# Side-chain changes in a minibinder against a pyridoxamine 5'-phosphate oxidase N-terminal domain-containing protein

The target is a pyridoxamine 5'-phosphate oxidase N-terminal domain-containing protein.

Target sequence: MAESKNEIVENTIENLHETVHTIILSTITEAGEVDTSYSPYFFDGNDYYILISDLAPHGQNIKANPKISFLIIDDECNTKNIYARRRLSFHATTAIIARDSELFDTVIDRLAKRVSKMVYMLAEMKDFNLYKISPTVGRLVLGFGKTYIVDHLNNLITPVDEDYVANQKSEQMSKQ

Starting binder sequence: NDPPSEDGISESELIALYLDILIAALATGYLTVAKTYEFFDSFFRALGKSPLFDGDAARAQRRERPDLAARVERVLAQ

Predicted structure:
Amino acid sequence: MAESKNEIVENTIENLHETVHTIILSTITEAGEVDTSYSPYFFDGNDYYILISDLAPHGQNIKANPKISFLIIDDECNTKNIYARRRLSFHATTAIIARDSELFDTVIDRLAKRVSKMVYMLAEMKDFNLYKISPTVGRLVLGFGKTYIVDHLNNLITPVDEDYVANQKSEQMSKQ
Amino acid sequence: NDPPSEDGISESELIALYLDILIAALATGYLTVAKTYEFFDSFFRALGKSPLFDGDAARAQRRERPDLAARVERVLAQ
């Protein structure tokens, strides 16, 4: 039975979350430069969560500038064509989660079960803060010609096809 | 070397990783010497309470502070 584009997007994102347990982060330094790092994460169906030390550069950066992007990408060993690696990326903003909140406790438990019981110990450290990552607009690639724009809930907005590309070029030309 | 936890990382490896974070923060001026030792003590206190490790190695290393003190001295000598 053929899957709809919506089902393909949803199933692919679900599988990426099941098989890839880290995100690659792009964060902004106080000087305005871009740093690359990574972190384990938990996704609750709406937002992503990371527990990171404020003493590390990406923690310093996020405290100074909450705008980030992130990438979830298949391991190379699971990819036949290196130029078509299955991946999901988002622009996003971050916010710190208060240590004395029920959300903090809930997310720490989920993150520990997903990653490692070490998360419980790290969460007791004052320099480790829990950040909520609120995605805005994303892009899913699952192969050549299979690129999709997705929303902050990981739902399909539109495929990137010939009609999409033609509309973008027309809009760019009219704005120059 | 400490036996690894269920997750495959040993207590000694975790201590080494955290010391790297502290020393880098000291070297860049993000932390003072006093704050570096405060974070060190807080980390080892958390290790001692953790059910993942027996805590004996962390308690002994915290009291002696030999690796931290040597690394702090190297940073300050620069």

All structures and binding outcomes described here come from computation, and none is measured.

## The surface around target Leu55 and Met121

The first mutant changes binder Phe39 to Ile and Leu52 to Ser, and is a poorer predicted binder than the starting design, its parent. In the parent, Phe39 on helix 2 rests against target Leu55 and Asp127, while the loop residue Leu52 covers target Lys117 and Met118. The mutant cannot be placed reliably on the target. Both changes remove nonpolar surface, but their effects cannot be separated, and neither is kept.

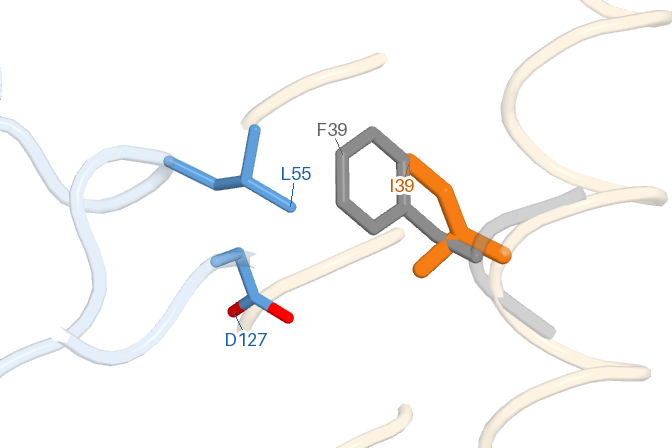
Binder Phe39 to Ile beside target Leu55 and Asp127, with the old side chain in gray, the new one in orange and target residues in blue. Only one of the repeated predictions is pictured each time, with dashes for its possible hydrogen bonds; the discussion ignores those that don't recur across predictions.

Changing Ile21 to Ala in the binder's first helix is computed to be unfavorable. The isoleucine lies against target Leu55, and with alanine no dependable binding mode emerges. This parent appears to need the larger side chain to cover Leu55, and it remains unchanged.

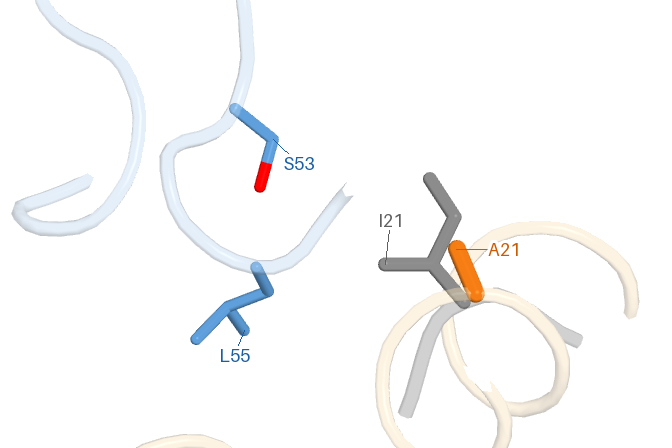
Binder Ile21 to Ala, overlaid on the parent's pose, with target Ser53 and Leu55.

Binder Leu47 to Gly is predicted to destabilize the complex and is set aside. Leu47 reaches from helix 2 to target Met121, whereas the mutant's position on the target is uncertain. Glycine removes the contacting side chain and also favors helices poorly, so either effect could contribute.

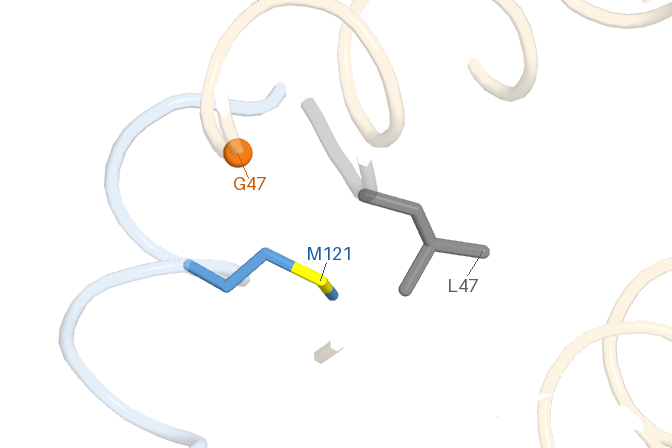
Binder Leu47 to Gly, overlaid on the parent's pose, with target Met121.

## The binder's loops and the target's methionines

Together, binder Ser5 to Asn and Pro51 to Gly are predicted to stabilize the complex greatly. Neither loop position makes a persistent target contact before or after, but the binder's Leu52 now reaches target Met121 as well as Lys117 and Met118. Exchanging a rigid proline for a flexible glycine may let the adjacent leucine settle more fully, although the gain cannot be assigned to either change alone. This mutant becomes the parent.

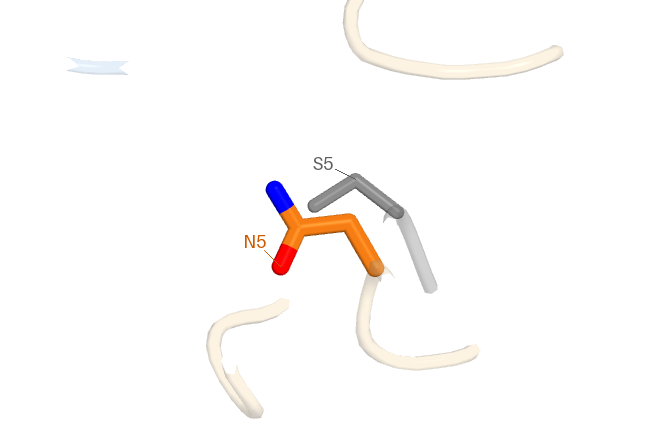
Binder Ser5 to Asn, with no target residue near enough to be drawn.

With Leu52 changed to Lys, the design is a far poorer predicted binder. Leucine spans target Lys117, Met118 and Met121, while lysine yields no trustworthy model of the complex. A positive charge is probably ill suited to a site formed by two methionines and another lysine, and Leu52 stays.

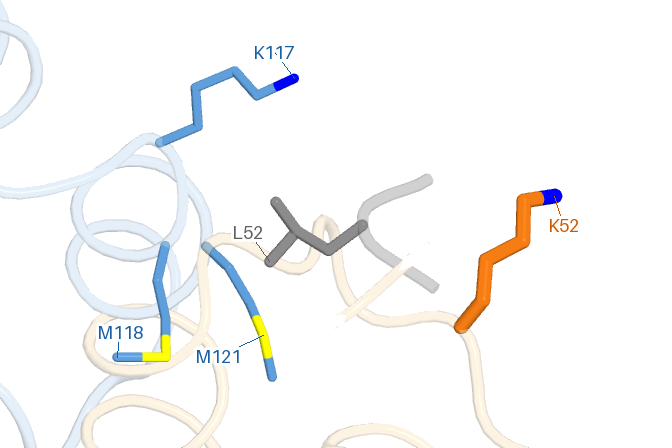
Binder Leu52 to Lys, overlaid on the parent's pose, with target Lys117, Met118 and Met121.

The change of binder Phe43 to Tyr is computed to be strongly unfavorable and is dropped. The parent's ring projects from helix 2 onto target Met121 and Met125, but the mutant's contacts cannot be assigned with confidence. Tyrosine adds only a hydroxyl, which suggests that this nonpolar site lacks either room or a hydrogen-bond partner for it.

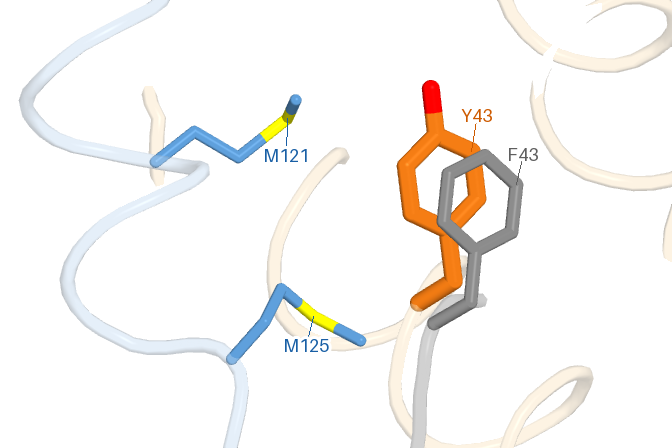
Binder Phe43 to Tyr beside target Met121 and Met125.

Binder Leu31 to Val leaves predicted binding essentially unchanged. The loop leucine sits against target Leu55, which the shorter valine only grazes. Elsewhere, binder Ser42 meets target Lys126 and hydrogen-bonds to its backbone, while binder Arg45 brings a like charge near that lysine and binder Ile9 leaves target Met118. These shifts may offset one another, and the parent is retained.

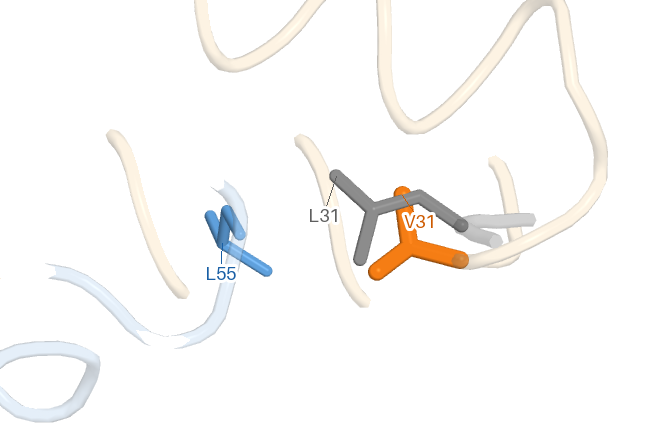
Binder Leu31 to Val beside target Leu55.

Changing binder Leu52 to Phe is predicted to destabilize the complex. The ring touches the same target residues as leucine: Lys117, Met118 and Met121. Binder Ser42 gains contact with target Lys126, and binder Ala46 and Lys49 with target Glu124, but binder Ile9 and Phe43 lose target Met118 and Met121, respectively. The bulkier side chain may displace its neighbors from the methionines, so nonpolar character alone seems insufficient here. Leucine is kept.

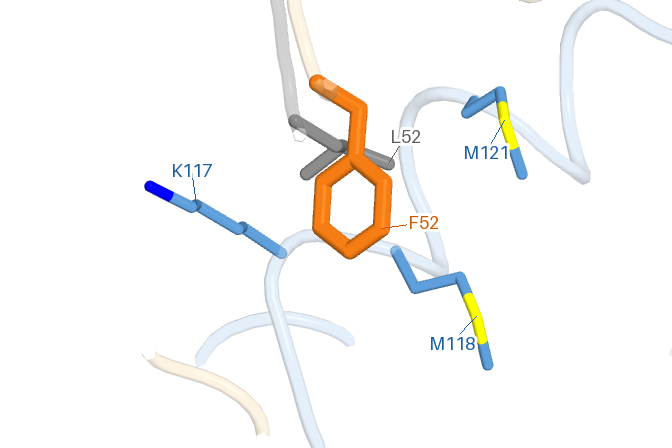
Binder Leu52 to Phe beside target Lys117, Met118 and Met121.

The mutant carrying Ile9 to Leu is a poorer predicted binder and is not carried forward. Isoleucine in this loop contacts target Met118, whereas leucine finds no lasting partner. The salt bridge from binder Glu6 to target Lys117 disappears, as does the contact of binder Phe39 with target Leu55. New hydrogen bonds from binder Tyr30 and Ser42 to the target backbone, at Asp54 and Lys126, apparently do not compensate. Moving the side chain's branch point may alter how the whole binder sits.

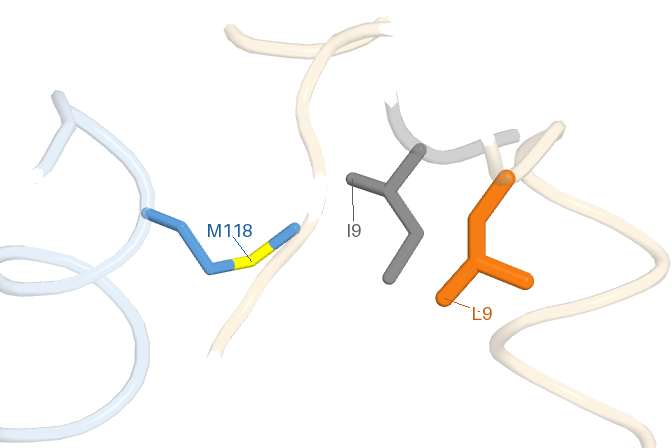
Binder Ile9 to Leu beside target Met118.

## The target loops bearing Asp127 and Ser116

Binder Phe39 to Glu is computed to be unfavorable. Glutamate still reaches target Leu55, but it places a negative charge near target Asp127, against which the neutral ring lies in the parent. Repulsion and the loss of aromatic surface are both plausible causes, and Phe39 stays.

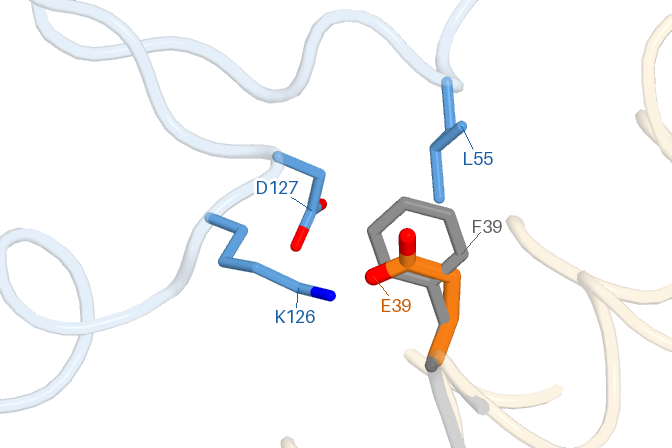
Binder Phe39 to Glu beside target Leu55, Lys126 and Asp127.

Combining Asp7 to Gln with Ala25 to Ile gives a much poorer predicted binder. In the parent, the loop residue Asp7 hydrogen-bonds to target Ser116, and Ala25 on helix 1 just brushes target Leu55. No reliable arrangement is found for the mutant. A disrupted hydrogen bond or crowding near Leu55 could be responsible, but neither change is tested alone, and both are discarded.

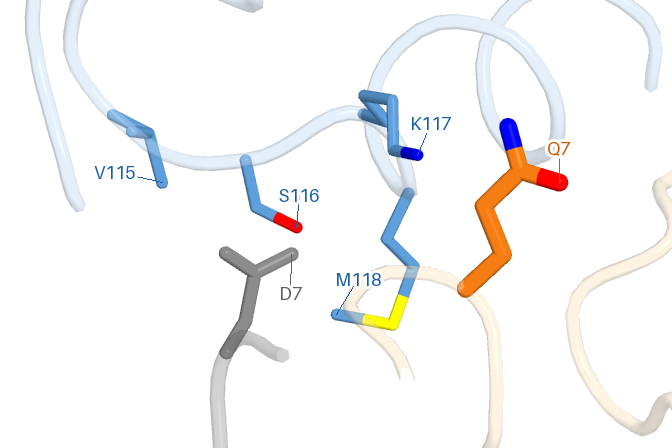
Binder Asp7 to Gln, overlaid on the parent's pose, with target Val115, Ser116, Lys117 and Met118.

Changing binder Phe39 to Asp is predicted to destabilize the complex severely. The ring that meets target Leu55 and Asp127 is gone, and the binding mode becomes uncertain. Aspartate carries glutamate's charge with less reach toward Leu55, which may explain its larger penalty. The parent stands.

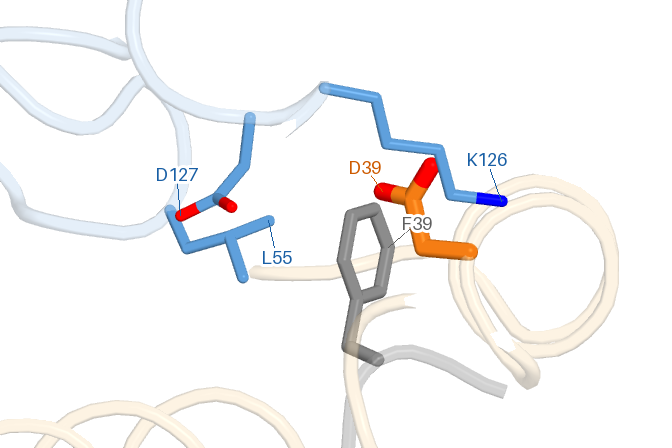
Binder Phe39 to Asp, overlaid on the parent's pose, with target Leu55, Lys126 and Asp127.

For binder Tyr18 to Ser, the computed effect is highly unfavorable. From helix 1, tyrosine lies against target Met125 and Asp127 and hydrogen-bonds to the latter, while the serine mutant has no well-defined placement. Serine retains a hydroxyl but presumably cannot deliver it as far or replace the ring's packing, and Tyr18 is retained.

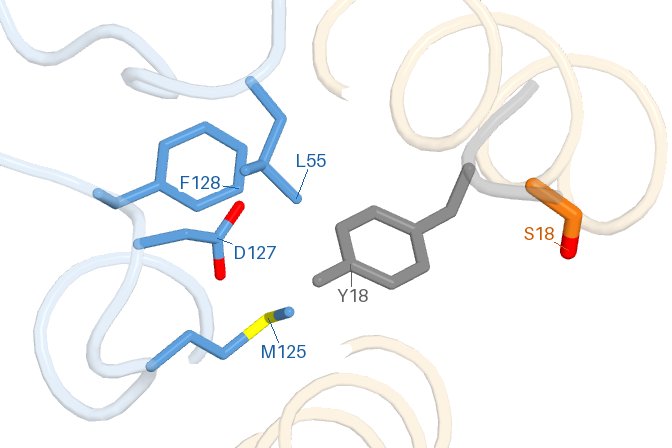
Binder Tyr18 to Ser, overlaid on the parent's pose, with target Leu55, Met125, Asp127 and Phe128.

## Binder helix 1 and target Leu55

Binder Thr28 to Arg is predicted to stabilize the complex, and this mutant becomes the parent. Threonine has no consistent target contact, whereas the longer arginine lightly touches target Leu55 and Pro57. Binder Tyr18, Leu22 and Ala25 now close against Leu55, although binder Ile9 loses target Met118. No salt bridge appears for the arginine, so the benefit may come from a closer seating of helix 1.

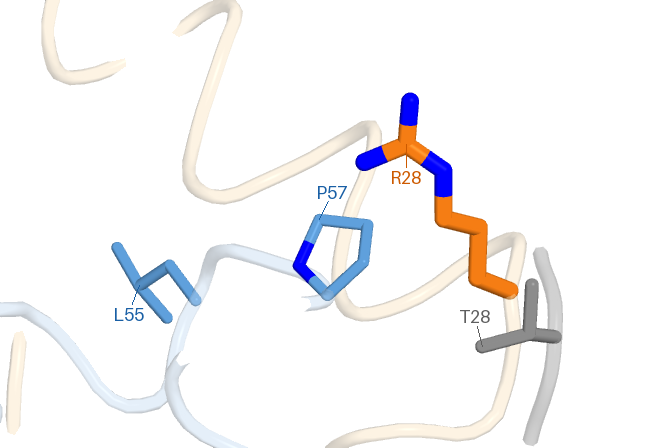
Binder Thr28 to Arg beside target Leu55 and Pro57.

In this parent, changing Ile21 to Ala gives a better predicted binder, and the change is kept. Isoleucine rests against target Leu55, which alanine scarcely reaches, so the contacts alone do not explain the gain. The same change is computed to be unfavorable in the starting design. One interpretation is that, with binder Tyr18, Leu22 and Ala25 now surrounding Leu55, bulk at position 21 is no longer needed and may crowd the site.

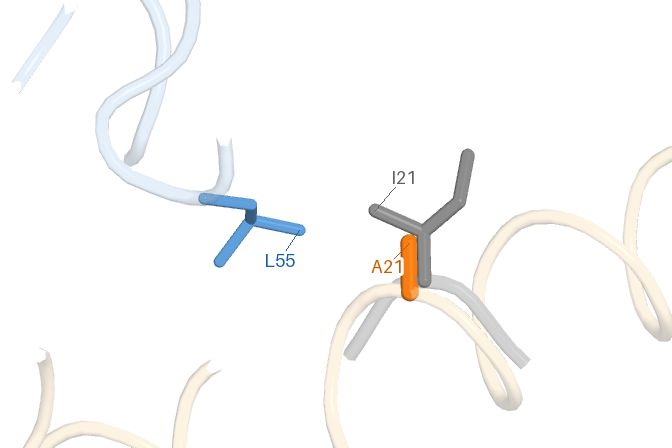
Binder Ile21 to Ala beside target Leu55.

## The interface as a whole

The best design carries Ser5 to Asn, Ile21 to Ala, Thr28 to Arg and Pro51 to Gly. It is a far better predicted binder than the starting design, and its interface is modelled with confidence.

Final binder sequence: NDPPNEDGISESELIALYLDALIAALARGYLTVAKTYEFFDSFFRALGKSGLFDGDAARAQRRERPDLAARVERVLAQ

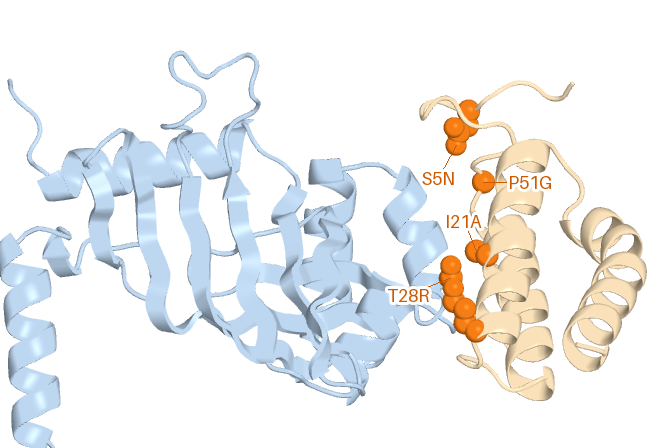
The final complex, with the target in pale blue, the binder in pale orange and side chains that differ from the start as orange spheres.

The predictions favor a binder that covers two nonpolar regions of the target. The first, formed by Met118, Met121 and Met125, is met by binder Leu14, Phe43, Leu47 and Leu52. The second, around target Leu55, is enclosed by binder Tyr18, Leu22, Ala25, Tyr30, Leu31 and Phe39. Tyr18 links the two regions and hydrogen-bonds to target Asp127. In the final model, binder Asp7 and Ser42 add hydrogen bonds to target Ser116 and the Lys126 backbone, and binder Glu38 and Lys49 form salt bridges with target Lys126 and Glu124, though none of these four binder residues is tested alone.

On the binder, the preferred side chains are tyrosine at 18, phenylalanine at 39 and 43, and leucine at 47 and 52. Asn5 and Gly51 are favored as a pair, along with Arg28, and alanine at 21 is favored once those three are present. The predictions argue against a negative charge facing target Asp127, a hydroxyl on the ring at binder position 43, positive charge or extra bulk at 52, and truncation of the side chains at 18 and 47.